A tryptophan, with its broad indole ring, is the most distinctive residue of this site on a phage protein from Bacillus thuringiensis. The site is almost entirely helical and mixes aromatic and aliphatic side chains with polar and acidic ones. The binder is a 72-residue minibinder.

Target sequence: MQNTKEFTKFELTAEAGTQSYKGILKFQDLKSAMEYAYNRAWNLYGEAASNGQFPTIFDYYEKGMTYEEAIDAFTKSMRENVKYTAVPCE

Starting binder: QKLSKSDVERIKKFFEEYSGPKSNIASLIDDIVEEEGEENLDISSLAYSLGKRTGRLAPVFYGIFAAVLKRQ

Predicted complex (target, then binder):
């Protein structure tokens, strides 16, 4: 049985459009820290899109896309327009 | 962040209105609510559960939920 309950500080950054986040939080490992940073970046994308910086899912529907087309376009735009990092620190 | 009953209804209405005939996302949300309990769901856990059931990445659903819930 491995002991994985030790937490390490990570400096996190996340960015989408003009929206950004920077913070220091503790996680069990790099994977957990990166997942958090990733989720923060995708949340920032949602906010930026709602403020008109990127298309929302609704904008793709207004162009006449089907559900699958719209969800794929939204996913691609999110993936292409987010940045995130997690780096151990002390 | 905990989802209210109103939040879940708004998410379901999005998928009912927009997802087309091949999607059963609203039905899957009903299943998740019944199995996990409405009081135990938040935006992250719903996104995770939908990701598991559909084979799509959970963050995609998270982003869609954020857009739906922010729209007034």
């Amino acid at each position: 049985m491995q002991n994985t309950k030790e937490f390490t500080k990570f400096e996190l950054t996340a960015e989408a459009g003009t929206q950004s986040y920077k913070g220091i939080l503790k996680f069990q490992d790099l994977k957990s820290a990166m997942e958090y940073a990733y989720n923060r970046a995708w949340n920032l994308y949602g906010e930026a899109a709602s403020n008109g910086q990127f298309p929302t899912i609704f904008d793709y529907y207004e162009k006449g896309m089907t559900y699958e087309e719209a969800i794929d376009a939204f996913t691609k735009s999110m993936r292409e327009n987010v940045k995130y990092t997690a780096v151990p620190c002390e | 962040q905990k989802l209210s009953k109103s939040d879940v209804e708004r998410i379901k209405k999005f998928f009912e209105e927009y997802s087309g005939p091949k999607s059963n996302i609203a039905s899957l949300i009903d299943d998740i609510v019944e199995e996990e309990g409405e009081e135990n769901l938040d935006i992250s856990s719903l996104a995770y559960s939908l990701g598991k059931r559909t084979g799509r990445l959970a963050p995609v659903f998270y982003g869609i939920f954020a857009a739906v819930l922010k729209r007034q």

All structures and outcomes here come from computation, and none has been checked by experiment. Each mutant is made from the best design so far and compared with it, and every mutation is in the binder. The starting design has no reliable placement on the target, so its contacts cannot be read.

Y62P, in the binder's fourth helix, leaves predicted binding about the same. Proline removes an aromatic ring and a backbone NH, usually a costly exchange in a helix. With neither version placed reliably, though, there may be little interface to lose. The starting design stays.

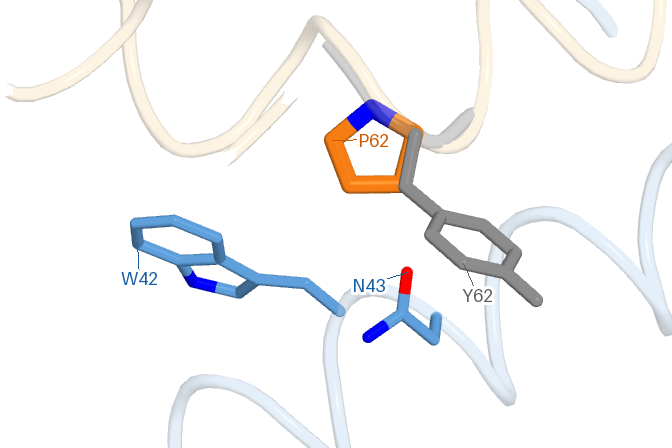
Y62P near target W42 and N43, with the old binder laid onto the new pose; close-ups show the old side chain in gray, the new one in orange and target residues in blue. Dashes in these pictures mark polar contacts in a single prediction; some don't hold up in repeat predictions, and the text doesn't count them.

Y18H, in the first helix, is predicted to be tolerated, with no real gain. Histidine keeps a flat ring at this position, although a smaller and more polar one. The binder's position remains uncertain, and the mutation is not kept.

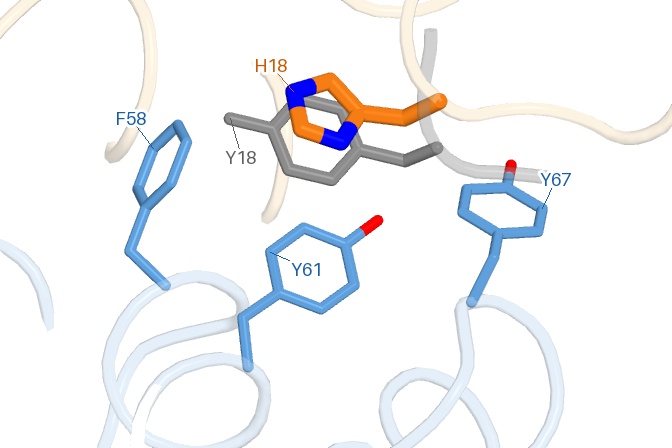
Y18H with target F58, Y61 and Y67.

The double mutant K22W and S23K comes out behind in the prediction. It puts a bulky ring into the loop after the first helix and shifts a positive charge along by one residue. No dependable contacts explain the loss, which cannot be assigned to either mutation. Both are dropped.

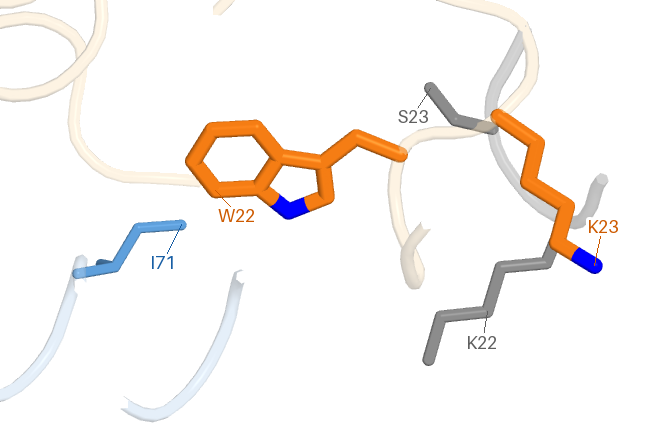
K22W and S23K near target I71, with the old binder laid onto the new pose.

I25L makes little difference to predicted binding. This second-helix residue stays hydrophobic and the same size, and only its branch point moves. The complex is still poorly defined, and the binder keeps I25.

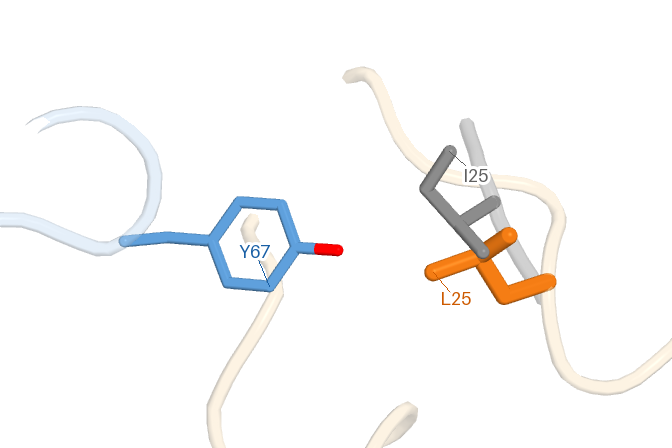
I25L with target Y67.

Y18D gives a poorer predicted binder and is discarded. Aspartate is short, charged and a weak helix former. Since histidine is tolerated here, the position may prefer a ring or dislike a negative charge, but there is no trustworthy pose to test either idea against.

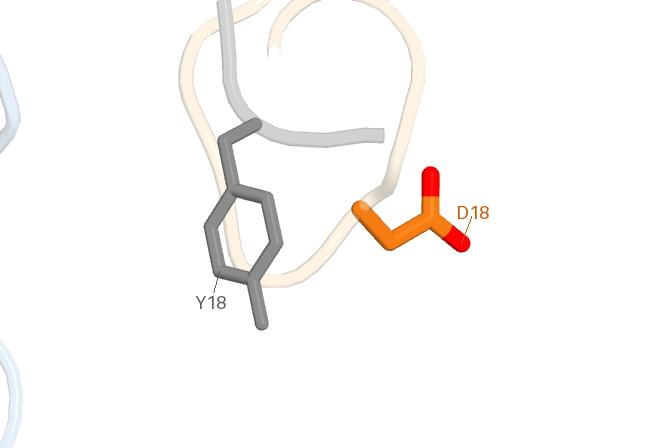
Y18D, with the old binder laid onto the new pose and no target residue close enough to draw.

With R71H, predicted binding is essentially unchanged. A long, positively charged side chain just past the fourth helix becomes a compact, mostly neutral ring. The binder still finds no definite place on the target, so the starting design remains the best design so far.

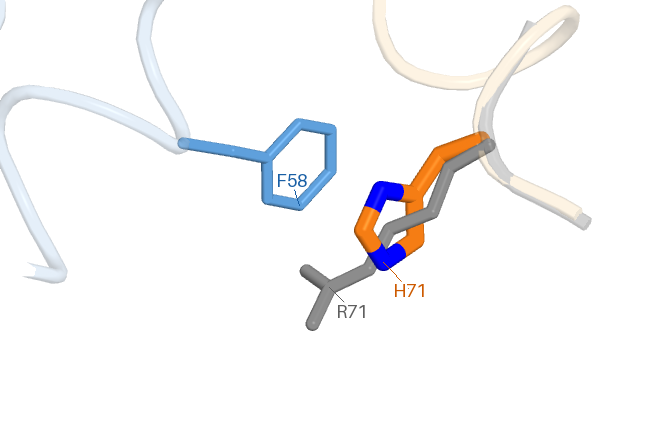
R71H near target F58, with the old binder laid onto the new pose.

K70I comes out about level in the prediction. Near the end of the fourth helix, it trades a flexible amine for a branched hydrocarbon that cannot form side-chain hydrogen bonds. Neither residue has contacts that can be trusted, and the lysine stays.

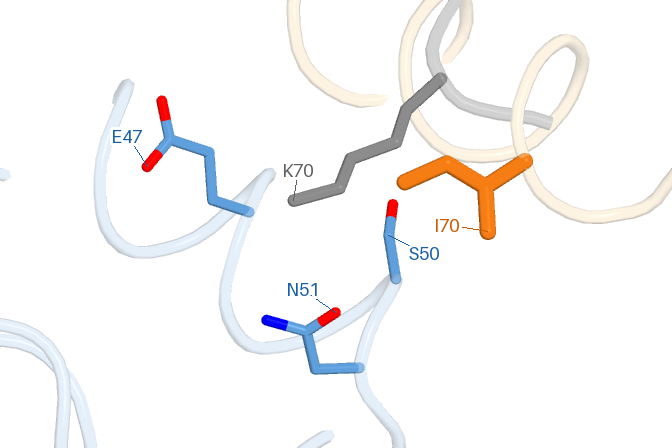
K70I with target E47, S50 and N51.

Together, I11L and L57S are predicted to be neutral. The first is a conservative swap in the first helix, while the second replaces a hydrophobic side chain with a small hydroxyl in the loop before the fourth. The pose is unresolved before and after, and neither is carried forward.

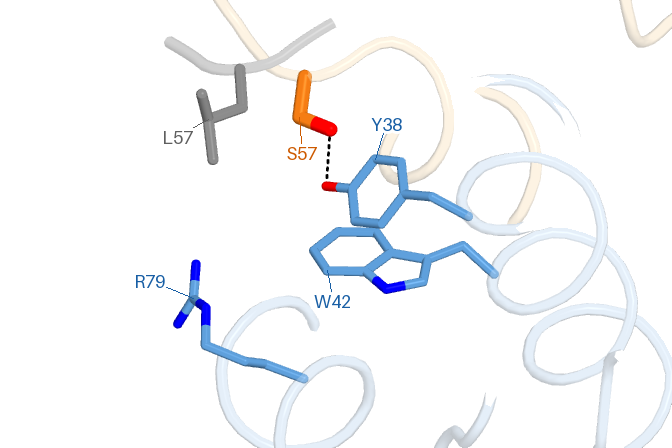
L57S with target Y38, W42 and R79.

Combining K22Y with R71Y is predicted to impair binding. Two positive residues in loops become tyrosines, which could matter against a target rich in acidic residues. Both mutants with an aromatic residue at binder position 22 fall behind, but each carries a second mutation and neither docks convincingly, so the cause is open. The pair is rejected.

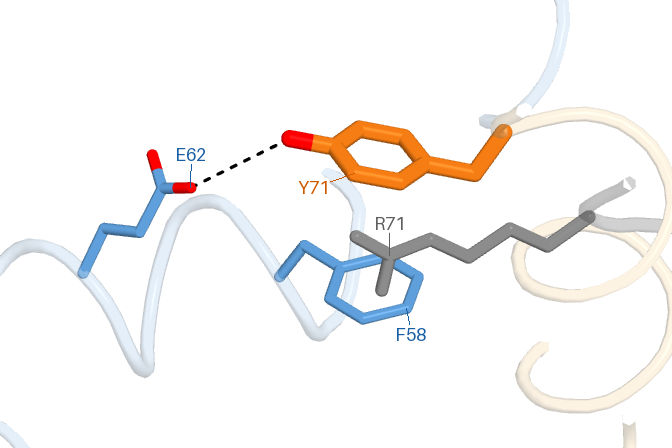
R71Y with target F58 and E62.

P59L is predicted to be damaging. Proline often fits well at the start of a helix, as it sits here in the fourth, and leucine is both bulkier and less constrained. Lost rigidity is a possible reason, though no reliable contacts support it. The binder retains P59.

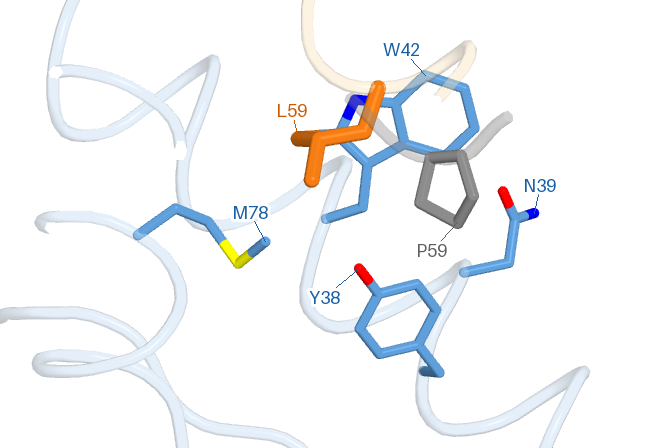
P59L with target Y38, N39, W42 and M78.

The F14R mutant is a poorer predicted binder. It replaces a hydrophobic ring in the first helix with a long, charged side chain, which could disturb the binder's own packing or a surface that meets the target. The uncertain placement cannot distinguish these, and F14 stays.

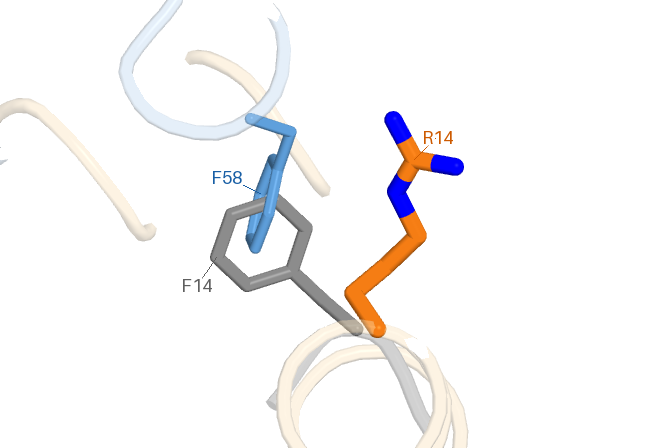
F14R near target F58, with the old binder laid onto the new pose.

S23L neither improves nor impairs predicted binding to any clear degree. Adding hydrophobic bulk to the loop after the first helix leaves the binder without a settled position. The best design so far is still the starting sequence.

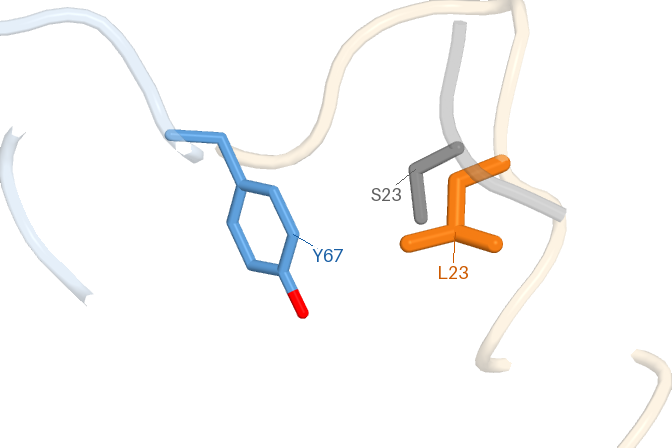
S23L with target Y67.

A66L combined with R71H comes out far ahead in the prediction, and the binder now has a well-defined place on the target. Its L66, on the fourth helix, rests against target E47, while its H71 lies against target F58. Leucine reaches further than alanine and can cover the hydrocarbon part of a glutamate, and histidine offers a flat face to a phenyl ring.

R71H alone makes no difference, which suggests that the leucine is needed. A66L is not tested alone, however, so the gain may depend on both. This double mutant becomes the best design so far.

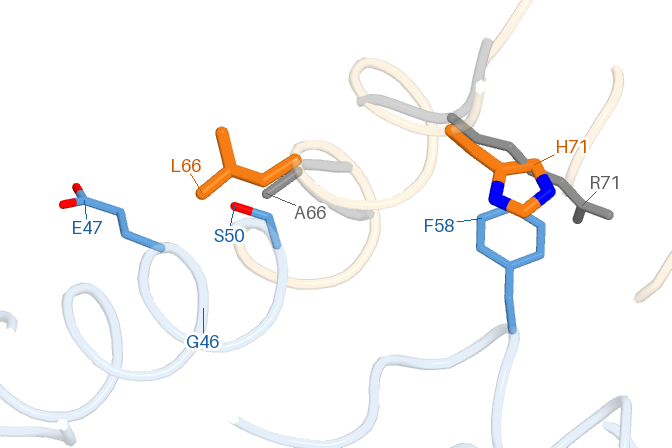
A66L and R71H with target G46, E47, S50 and F58, the old binder laid onto the new pose.

S19A is predicted to improve binding and is carried forward. This first-helix residue touches target Y67 both as serine and as alanine, so no new partner accounts for the gain. A methyl group probably suits the aromatic ring better than a hydroxyl does, and alanine also favors helix formation.

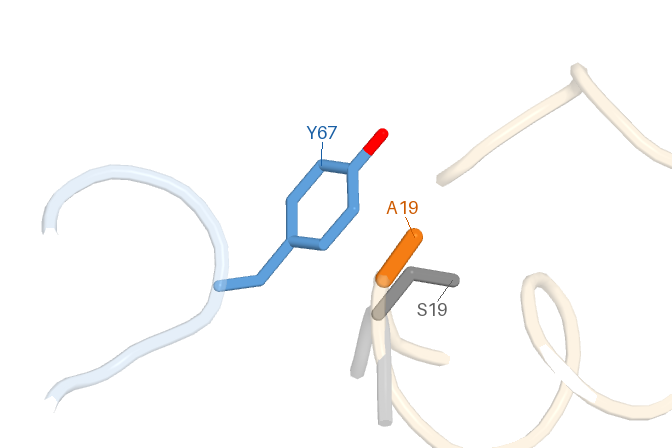
S19A with target Y67.

The pair F14W and A19L yields a much poorer predicted binder. Beforehand, binder F14 nestles against target I57, F58 and Y61, and binder A19 meets target Y67. Afterwards the binder can no longer be placed reliably. Both mutations keep hydrophobic character but add bulk, so crowding along the first helix is a plausible cause, though either could be responsible. F14 and A19 are retained.

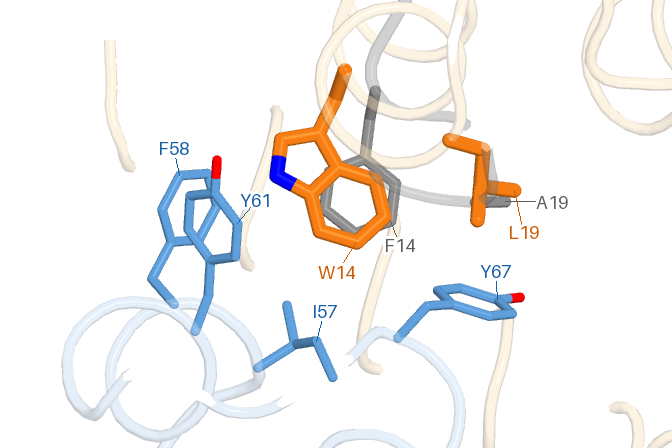
F14W and A19L with target I57, F58, Y61 and Y67.

P59A together with L66G is predicted to be severely damaging. In the best design so far, binder P59 sits against target W42, and binder L66 covers target G46 and E47. The mutant has no well-defined pose. Proline rings pair well with indoles, and leucine can fill the space above a glycine, so both mutations plausibly remove useful packing. Glycine may also loosen the fourth helix. Their separate effects are unknown, and neither is kept.

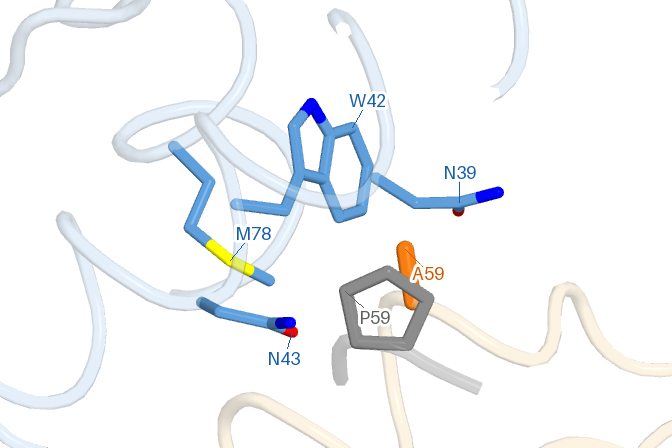
P59A with target N39, W42, N43 and M78.

L57K is predicted to be advantageous and is kept. The binder's leucine, in the loop before the fourth helix, leans on target W42. Lysine preserves that contact and adds a hydrogen bond to target Y38, while elsewhere binder I64 gains a contact with target I57. The likely explanation is that lysine's hydrocarbon stem can lie along the indole while its amine reaches the tyrosine. Serine, tried here alongside I11L before the binder had a defined pose, is too short to be expected to do both.

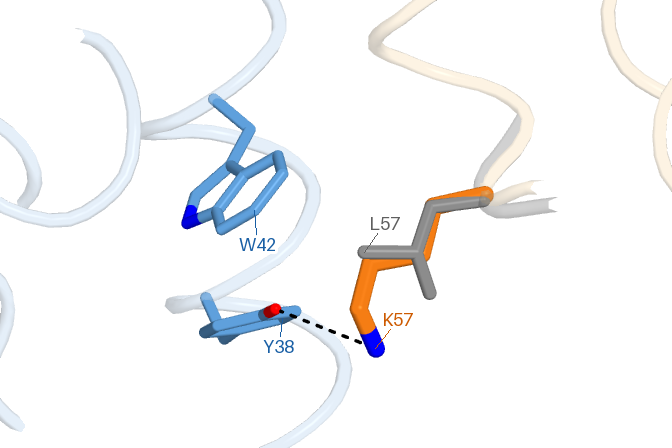
L57K with target Y38 and W42.

The best design overall carries S19A, L57K, A66L and R71H. It is a far better predicted binder than the starting design, and its interface is modelled with confidence.

Final binder: QKLSKSDVERIKKFFEEYAGPKSNIASLIDDIVEEEGEENLDISSLAYSLGKRTGRKAPVFYGIFLAVLKHQ

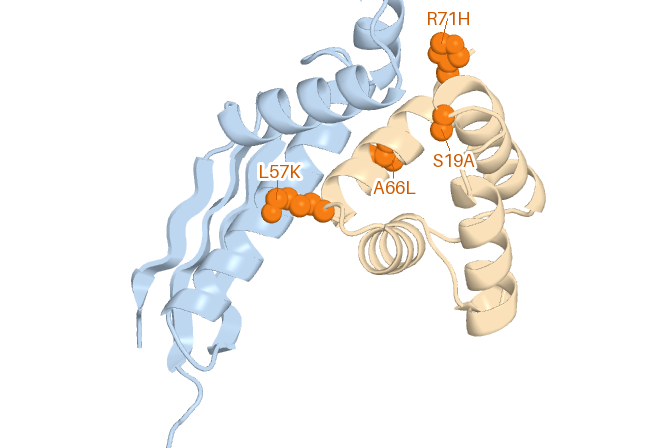
The whole final complex, with the target in pale blue, the binder in pale orange and the side chains that differ from the start as orange spheres.

Against this target, the predictions favor a binder that covers the aromatic residues with closely fitting side chains, supplied here mainly by the first and fourth helices. Target W42 is met by the stem of binder K57, the ring of P59 and the small hydrophobic V60. The patch formed by target T56, I57, F58 and Y61 takes the rings of binder F14, Y18 and H71 and the aliphatic I64, A67 and V68. Binder V60 and I64 also reach target I71, with V60 touching target T75 and I64 touching target F74. Target Y67 is met by binder F15 and A19, and alanine is preferred to serine at the latter position. Over target E47, the favored design has a leucine at binder position 66, gained together with histidine at 71.

Polar partners complete the modelled interface. Binder K57 hydrogen bonds to target Y38, as does binder Y62 to target E47 and binder K70 to target N51 and the backbone of S50. Binder R56 forms salt bridges with target E68 and D72. Of these, only the lysine at 57 is supported by a predicted gain. The neutral results at binder positions 62 and 70 come from designs without a defined pose and do not show that those residues are dispensable.

The predictions disfavor arginine at binder position 14, aspartate at 18 and leucine at 59. They also disfavor both tested pairs with an aromatic residue at 22 and, most strongly, enlarging 14 and 19 together or trimming 59 and 66 together.